The target is an EfeO-type cupredoxin-like domain-containing protein from Halorubrum, or possibly one domain of it. The site spans several strands and neighbouring loops, where hydrophobic side chains lie among acidic ones. The binder is a helical miniprotein of 63 residues.

Target sequence: MKRREYLGCVSIMSVTMLSGCSGLDAEESGTVRAPDDALHNIDVEQGQTIRVEIDNREGFATDVILEDPGGNDVFNEIVETEGSFTHTAEQSGVFRVIIFPDGTASYEIYIED

Starting binder: SPFKQEAYYLLRAVRNIRRSMRRGMTEEVRRRIRKYRQALEDFIRVAPEKYAAPARRLLAMLQ

In silico complex, binder last:
Amino acid sequence: MKRREYLGCVSIMSVTMLSGCSGLDAEESGTVRAPDDALHNIDVEQGQTIRVEIDNREGFATDVILEDPGGNDVFNEIVETEGSFTHTAEQSGVFRVIIFPDGTASYEIYIED
Amino acid sequence: SPFKQEAYYLLRAVRNIRRSMRRGMTEEVRRRIRKYRQALEDFIRVAPEKYAAPARRLLAMLQ
Repeated sequence: MKRREYLGCVSIMSVTMLSGCSGLDAEESGTVRAPDDALHNIDVEQGQTIRVEIDNREGFATDVILEDPGGNDVFNEIVETEGSFTHTAEQSGVFRVIIFPDGTASYEIYIED
Repeated sequence: SPFKQEAYYLLRAVRNIRRSMRRGMTEEVRRRIRKYRQALEDFIRVAPEKYAAPARRLLAMLQ
């Protein structure tokens, strides 16, 4: 299941005006190209859901890690094309999203209540 | 494909080394850098360009 549940966001963007939809604003977004990687510290409250969306635009794959405040990996995924990954925070604190492409990756990070 | 499986292995290995480098450049980390630089060079020599090109970028991450 590489492209699960992405359709909802696309449908919203297809049917409504693309601008002005503040409820869909990413906490962080960007494009990263090897040999660089991306590391984002995000402040998250217990009970919030972190969603990371990846598009592997070039290269073989992108490795994606979410670290909790204690330094434990709560997910670690490899993306060849695209993917969407979520985690509901069990504690408040600084989570780290690490995006490690061997080519080029685009990403969006959301915090949802 | 054996090249695809090796490409996955090398990506994860380099990522892990980079995370370790951020925590501190120990002798163990330096040993792993030397080991995986060699593994990447060997892989690049024999792999199709589809996998060799990304591997060259990974090699640059271990400098």

All structures and binding effects here were predicted by computer, and none was measured in a lab.

At the start, binder helix 1 ran from the target's F60 and E80, across I78 and F100, to D37, E67 and D73. Helix 3 lay against the target's F60 and the loops around A34 and D102. Each mutant carried one swap and was compared with the baseline, meaning the best design up to that point.

Once A7L was introduced, the predicted interaction strengthened. This helix 1 position touched the target's F60 both before and after, so the larger leucine probably covered the ring better. Elsewhere, binder R18 gained a hydrogen bond to the target's P35 backbone and binder R57 a salt bridge to D102, although helix 3 lost some packing. A7L went into the baseline.

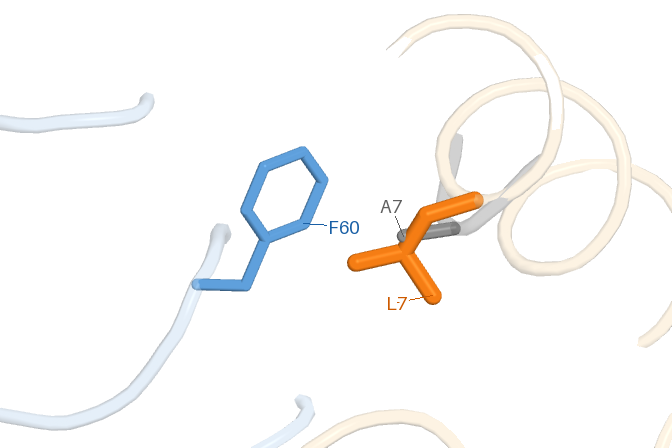
A7L beside target F60, with the old side chain in gray, the new one in orange and target residues in blue. The close-ups each come from a single predicted structure, whose polar contacts are dashed; the text counts only contacts that most of the models share.

Relative to the baseline, R18Q left the predicted association about the same. On helix 1, glutamine still rested against the target's F100 but gave up arginine's salt bridge to D37 and its hydrogen bond to the P35 backbone. Those polar links were apparently dispensable, though R18 stayed.

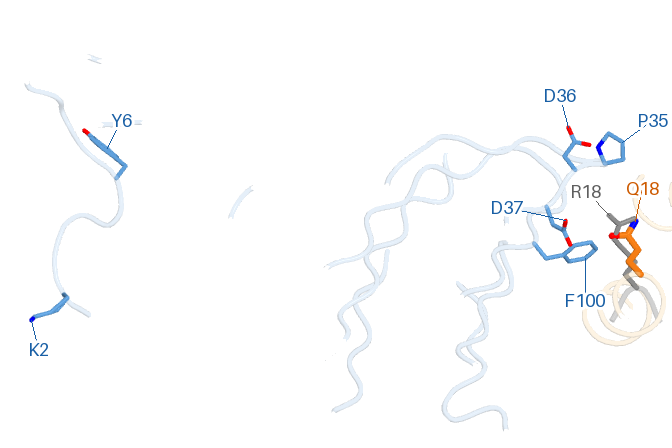
R18Q with target residues including P35, D36, D37 and F100.

The complex bearing E41I was likely no tighter or looser than the baseline. Position 41 sits on binder helix 2, and neither side chain made steady contact with the target, which probably explains why trading a charge for a hydrophobe mattered so little. E41 was kept.

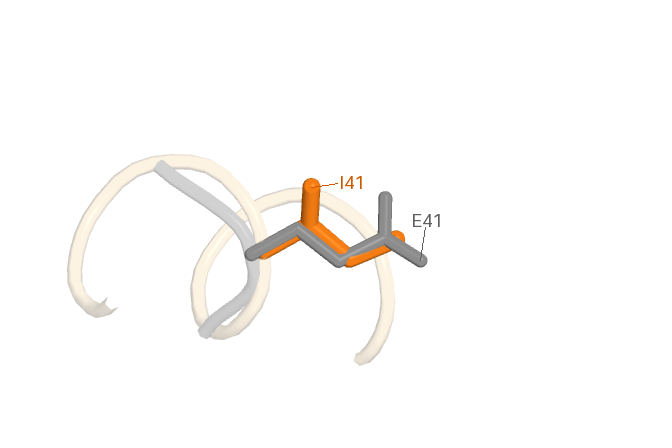
E41I, with no target residue close enough to be drawn.

I'd call R12E a loser for predicted binding. The helix 1 arginine had lain against the target's I78, whereas glutamate found no steady partner. Besides losing that packing, the swap brought negative charge toward an acidic surface, a plausible second cost. It was dropped.

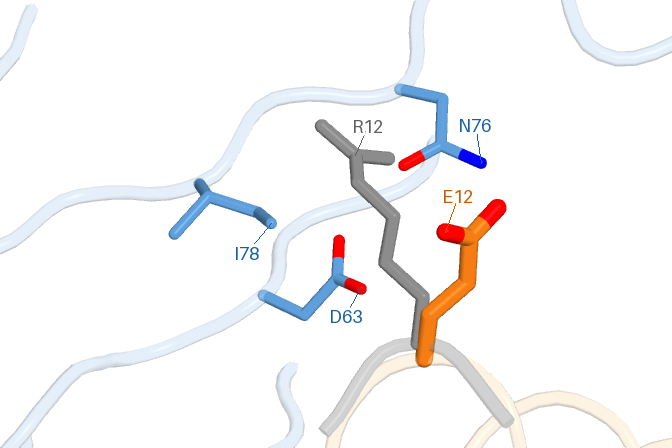
R12E with target D63, N76 and I78.

With R57Q in place, the modelled interaction weakened. From helix 3, arginine had formed a salt bridge with the target's D102 and a hydrogen bond to its backbone. Glutamine still touched D102 but made neither bond, suggesting that proximity alone was not enough. R57 stayed.

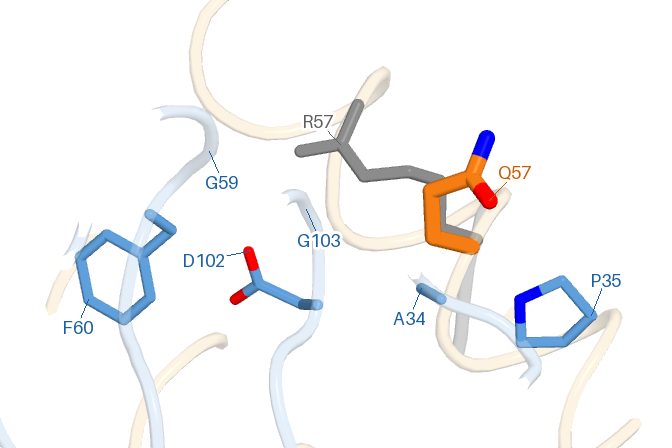
R57Q with target residues including F60, D102 and G103.

Compared with the baseline, L58T greatly weakened the predicted association. Both side chains on helix 3 only grazed the target's D102, so direct contacts don't explain it. Binder L11 lost the target's I78, and binder R15 rearranged its contacts, hinting that the smaller, polar threonine changed how the helices sat. The swap was discarded.

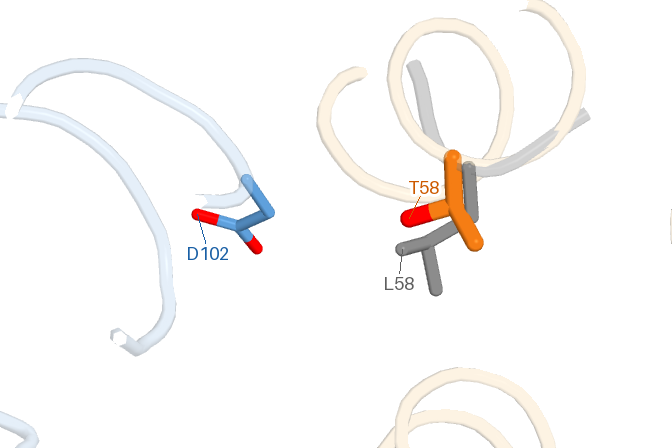
L58T beside target D102.

The complex carrying K4L was likely much looser than the baseline. Near the start of helix 1, lysine had touched the target's F60 while forming a salt bridge with E80. Leucine preserved only the F60 contact, which points to the charge pair as the valuable part. K4 remained.

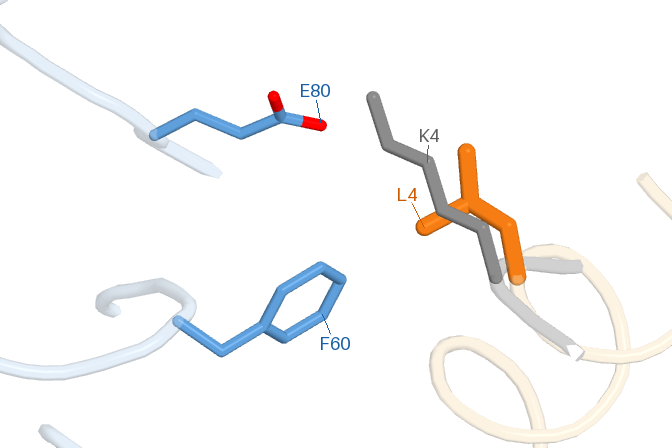
K4L with target F60 and E80.

I'd count R57Y as a loss for computed binding. Tyrosine lay against the target's A34 and D102 but lacked arginine's salt bridge and backbone hydrogen bond to D102. As with glutamine, packing did not seem to replace those bonds, so arginine stayed.

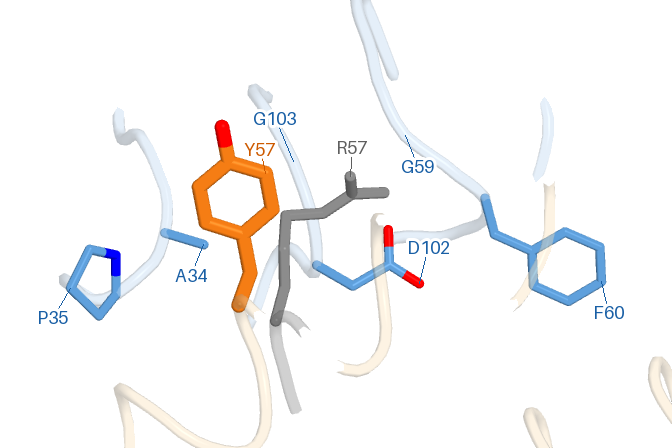
R57Y with target residues including A34, P35 and D102.

Once L11A was introduced, the predicted interaction weakened sharply. Leucine, midway along helix 1, had been in contact with the target's I78, while alanine merely brushed D63. Binder R18 and R19 also lost contacts, with the target's P35 and I65 respectively. The short side chain probably left a gap in the interface, and L11 was retained.

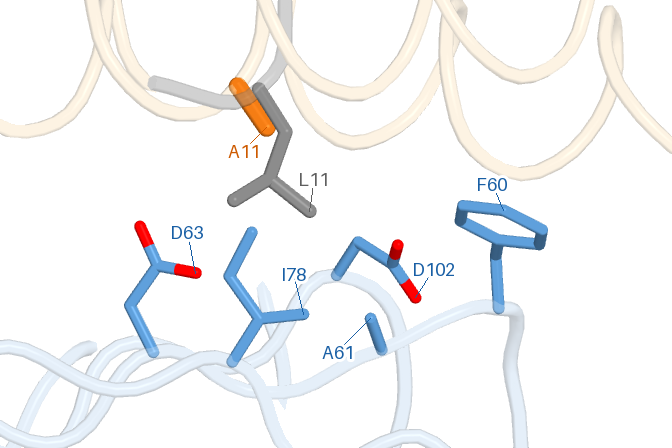
L11A with target residues including A61, D63 and I78.

Relative to the baseline, Y8F strengthened the predicted association. The helix 1 ring kept its contacts with the target's F60, I78 and E80, losing only the hydroxyl's hydrogen bond to E80, and binder L58 picked up the target's F100. A hydrogen bond need not repay the cost of stripping water from its partners, which may have applied here. The baseline now carried A7L/Y8F.

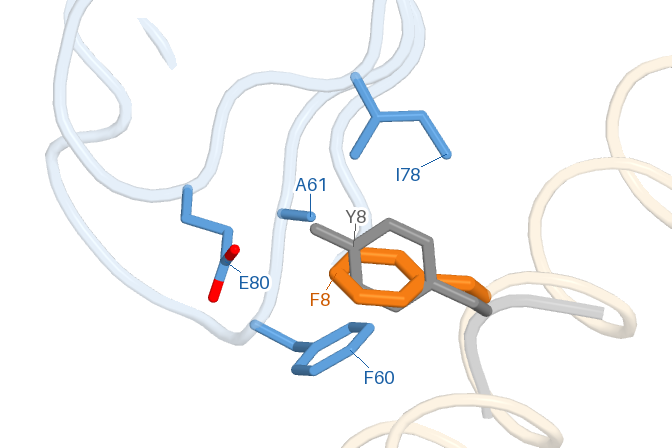
Y8F with target F60, A61, I78 and E80.

The complex with R57D was likely far looser than the baseline. Aspartate hardly reached the target's D102 and made none of arginine's bonds to it. Placing one acid near another plausibly explains why this loss was large, where the neutral replacements had cost less. R57 was kept.

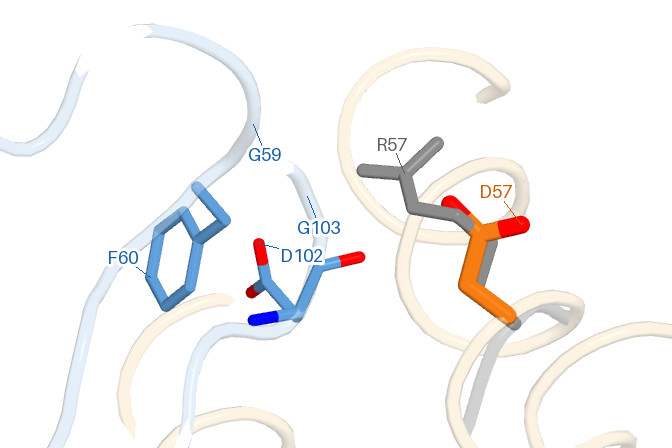
R57D with target G59, F60, D102 and G103.

I'd call L11R a heavy loser for predicted binding. In this baseline, leucine nestled among the target's A61, D63, I78, F100 and D102. Arginine made salt bridges to D63 and D102 and hydrogen bonds to the A61 and F100 backbones, but lost the packing against I78 and F100. My reading is that these bonds could not pay for burying a charge where a hydrophobe had fitted. L11 stayed.

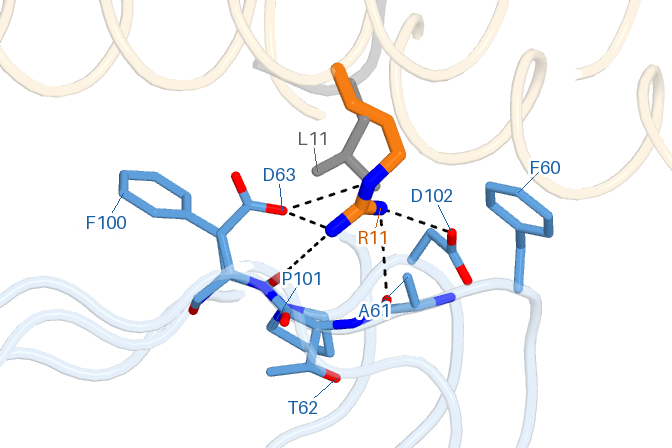
L11R with target residues including A61, D63, F100 and D102.

After L11G was introduced, the modelled interaction became much weaker. Glycine gave up leucine's packing and only grazed the target's D63, while binder F8 lost I78 and binder R57 lost its D102 salt bridge. Glycine can also destabilize a helix, but the simplest reading of all the swaps here is that the position needed hydrophobic bulk. The mutant was set aside.

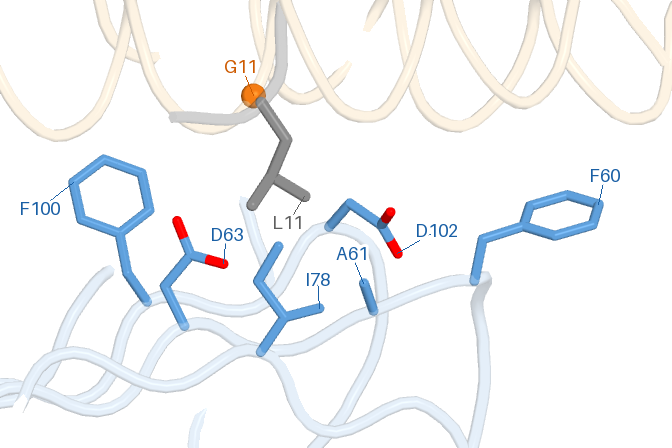
L11G with target residues including A61, D63, I78 and F100.

Against the baseline, R15S strengthened the predicted association. The helix 1 arginine had formed a salt bridge with the target's D63, hydrogen-bonded to N76 and touched I65 and F100. Serine hydrogen-bonded to D63 and sat against D63 and F100, while binder R22 and L58 gained contacts with the target's L39 and D102. Perhaps the smaller side chain let the binder settle more comfortably. The baseline became A7L/Y8F/R15S.

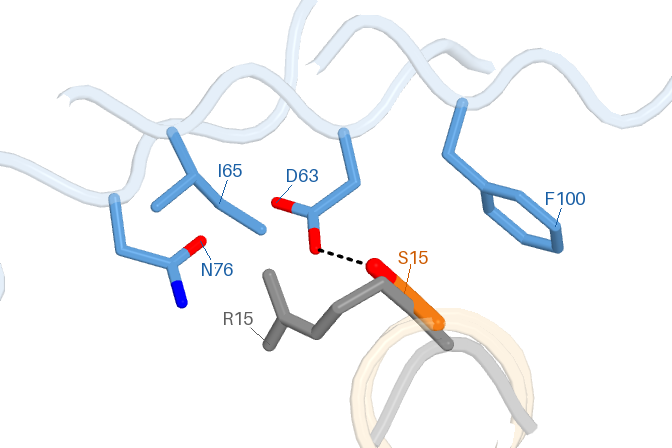
R15S with target D63, I65, N76 and F100.

The complex bearing F8Y was likely about as tight as the baseline. This reversal restored the hydrogen bond to the target's E80 and kept the ring against F60, I78 and E80. The hydroxyl again brought no evident benefit, but phenylalanine's earlier advantage did not reappear with S15 present, so I wouldn't lean on it heavily. F8 stayed.

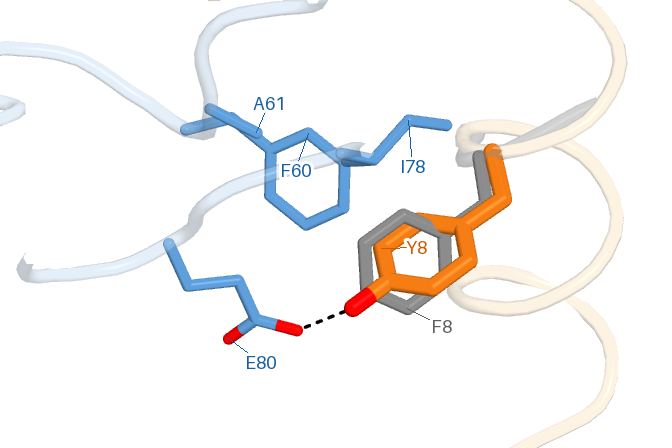
F8Y with target F60, A61, I78 and E80.

I'd rate L58A a major loss for predicted binding. By now leucine touched the target's F100 and D102, and alanine held neither. Binder L11 also lost contact with the target's A61, I78 and F100. As with threonine, this suggests that L58 helped seat helix 1 from its place on helix 3, and it was retained.

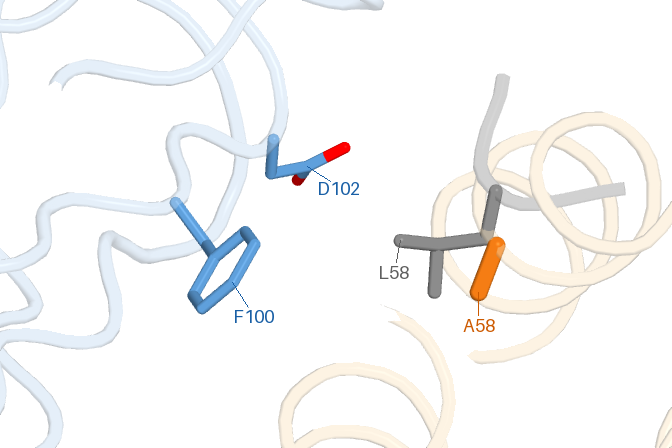
L58A with target F100 and D102.

Once N16S was introduced, the computed interaction persisted essentially unaltered. The helix 1 asparagine had only skimmed the target's N76, and serine made no steady contact, so there was apparently little to lose. The baseline kept N16.

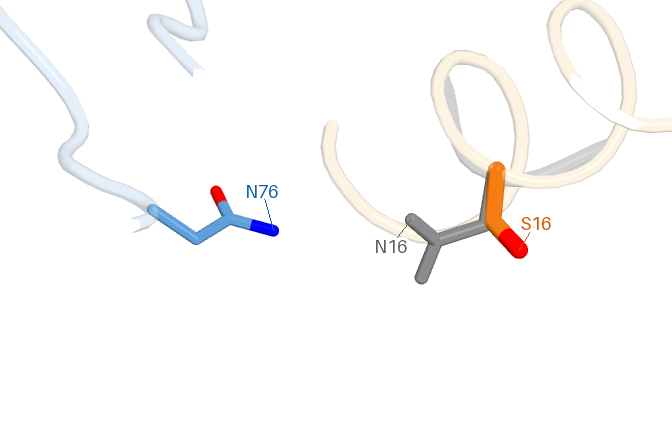
N16S beside target N76.

Relative to the baseline, L58F weakened the predicted association. Phenylalanine kept the target's D102 but lost F100, while binder L11 lost I78 and binder M61 lost A34 and P35. Since both smaller and larger residues had fared worse, leucine's shape seemed to matter along with its hydrophobicity. This swap was dropped too.

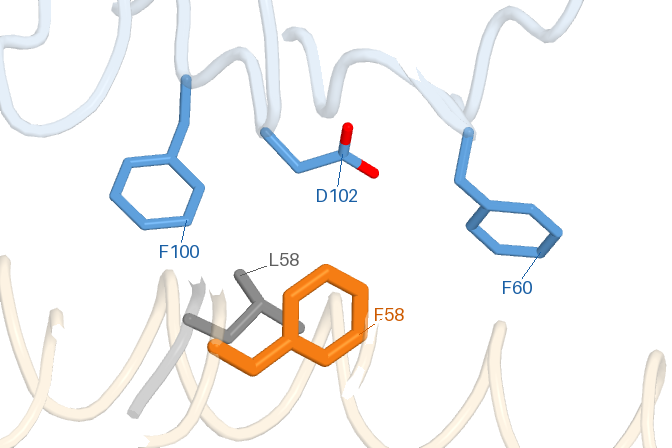
L58F with target F60, F100 and D102.

The best design overall was A7L/Y8F/R15S. It was predicted to bind far better than the starting design, and its interface was modelled with confidence.

Final binder: SPFKQELFYLLRAVSNIRRSMRRGMTEEVRRRIRKYRQALEDFIRVAPEKYAAPARRLLAMLQ

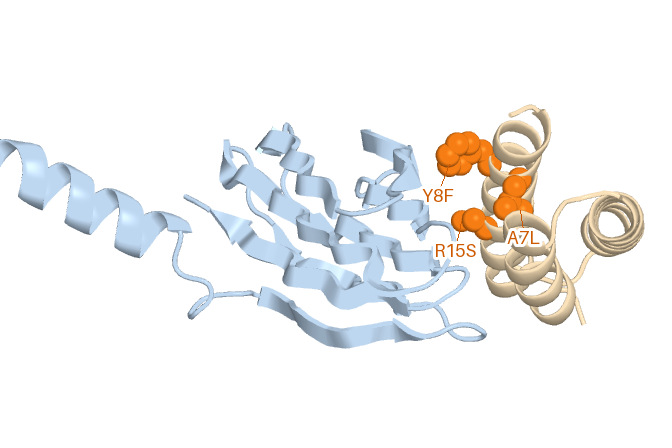
The final complex, with the target in pale blue, the binder in pale orange and the side chains that differ from the start as orange spheres.

For this target, the predictions favor a hydrophobic core laid over its F60, I78 and F100. On the binder, that means leucine at 7, an aromatic ring at 8, and leucine at both 11 and 58. Phenylalanine or tyrosine served at 8 in the final background. Avoid shrinking or charging position 11, and avoid smaller or aromatic residues at 58.

Around that core, the predictions favor particular basic residues on the binder: K4 paired with the target's E80, R57 with D102, and R12 lying against I78. Acids at 12 or 57 are best avoided, as are neutral replacements at 4 or 57. Yet a salt bridge was no guarantee of better predicted binding, since position 15 preferred a small serine hydrogen-bonded to the target's D63, and position 18 tolerated glutamine. Binder positions 16 and 41 were indifferent to the swaps tried. Binder V14, R19, R22, R23, Y51, P54 and M61 also met the target in the final model, but they were never varied, so their importance remains untested.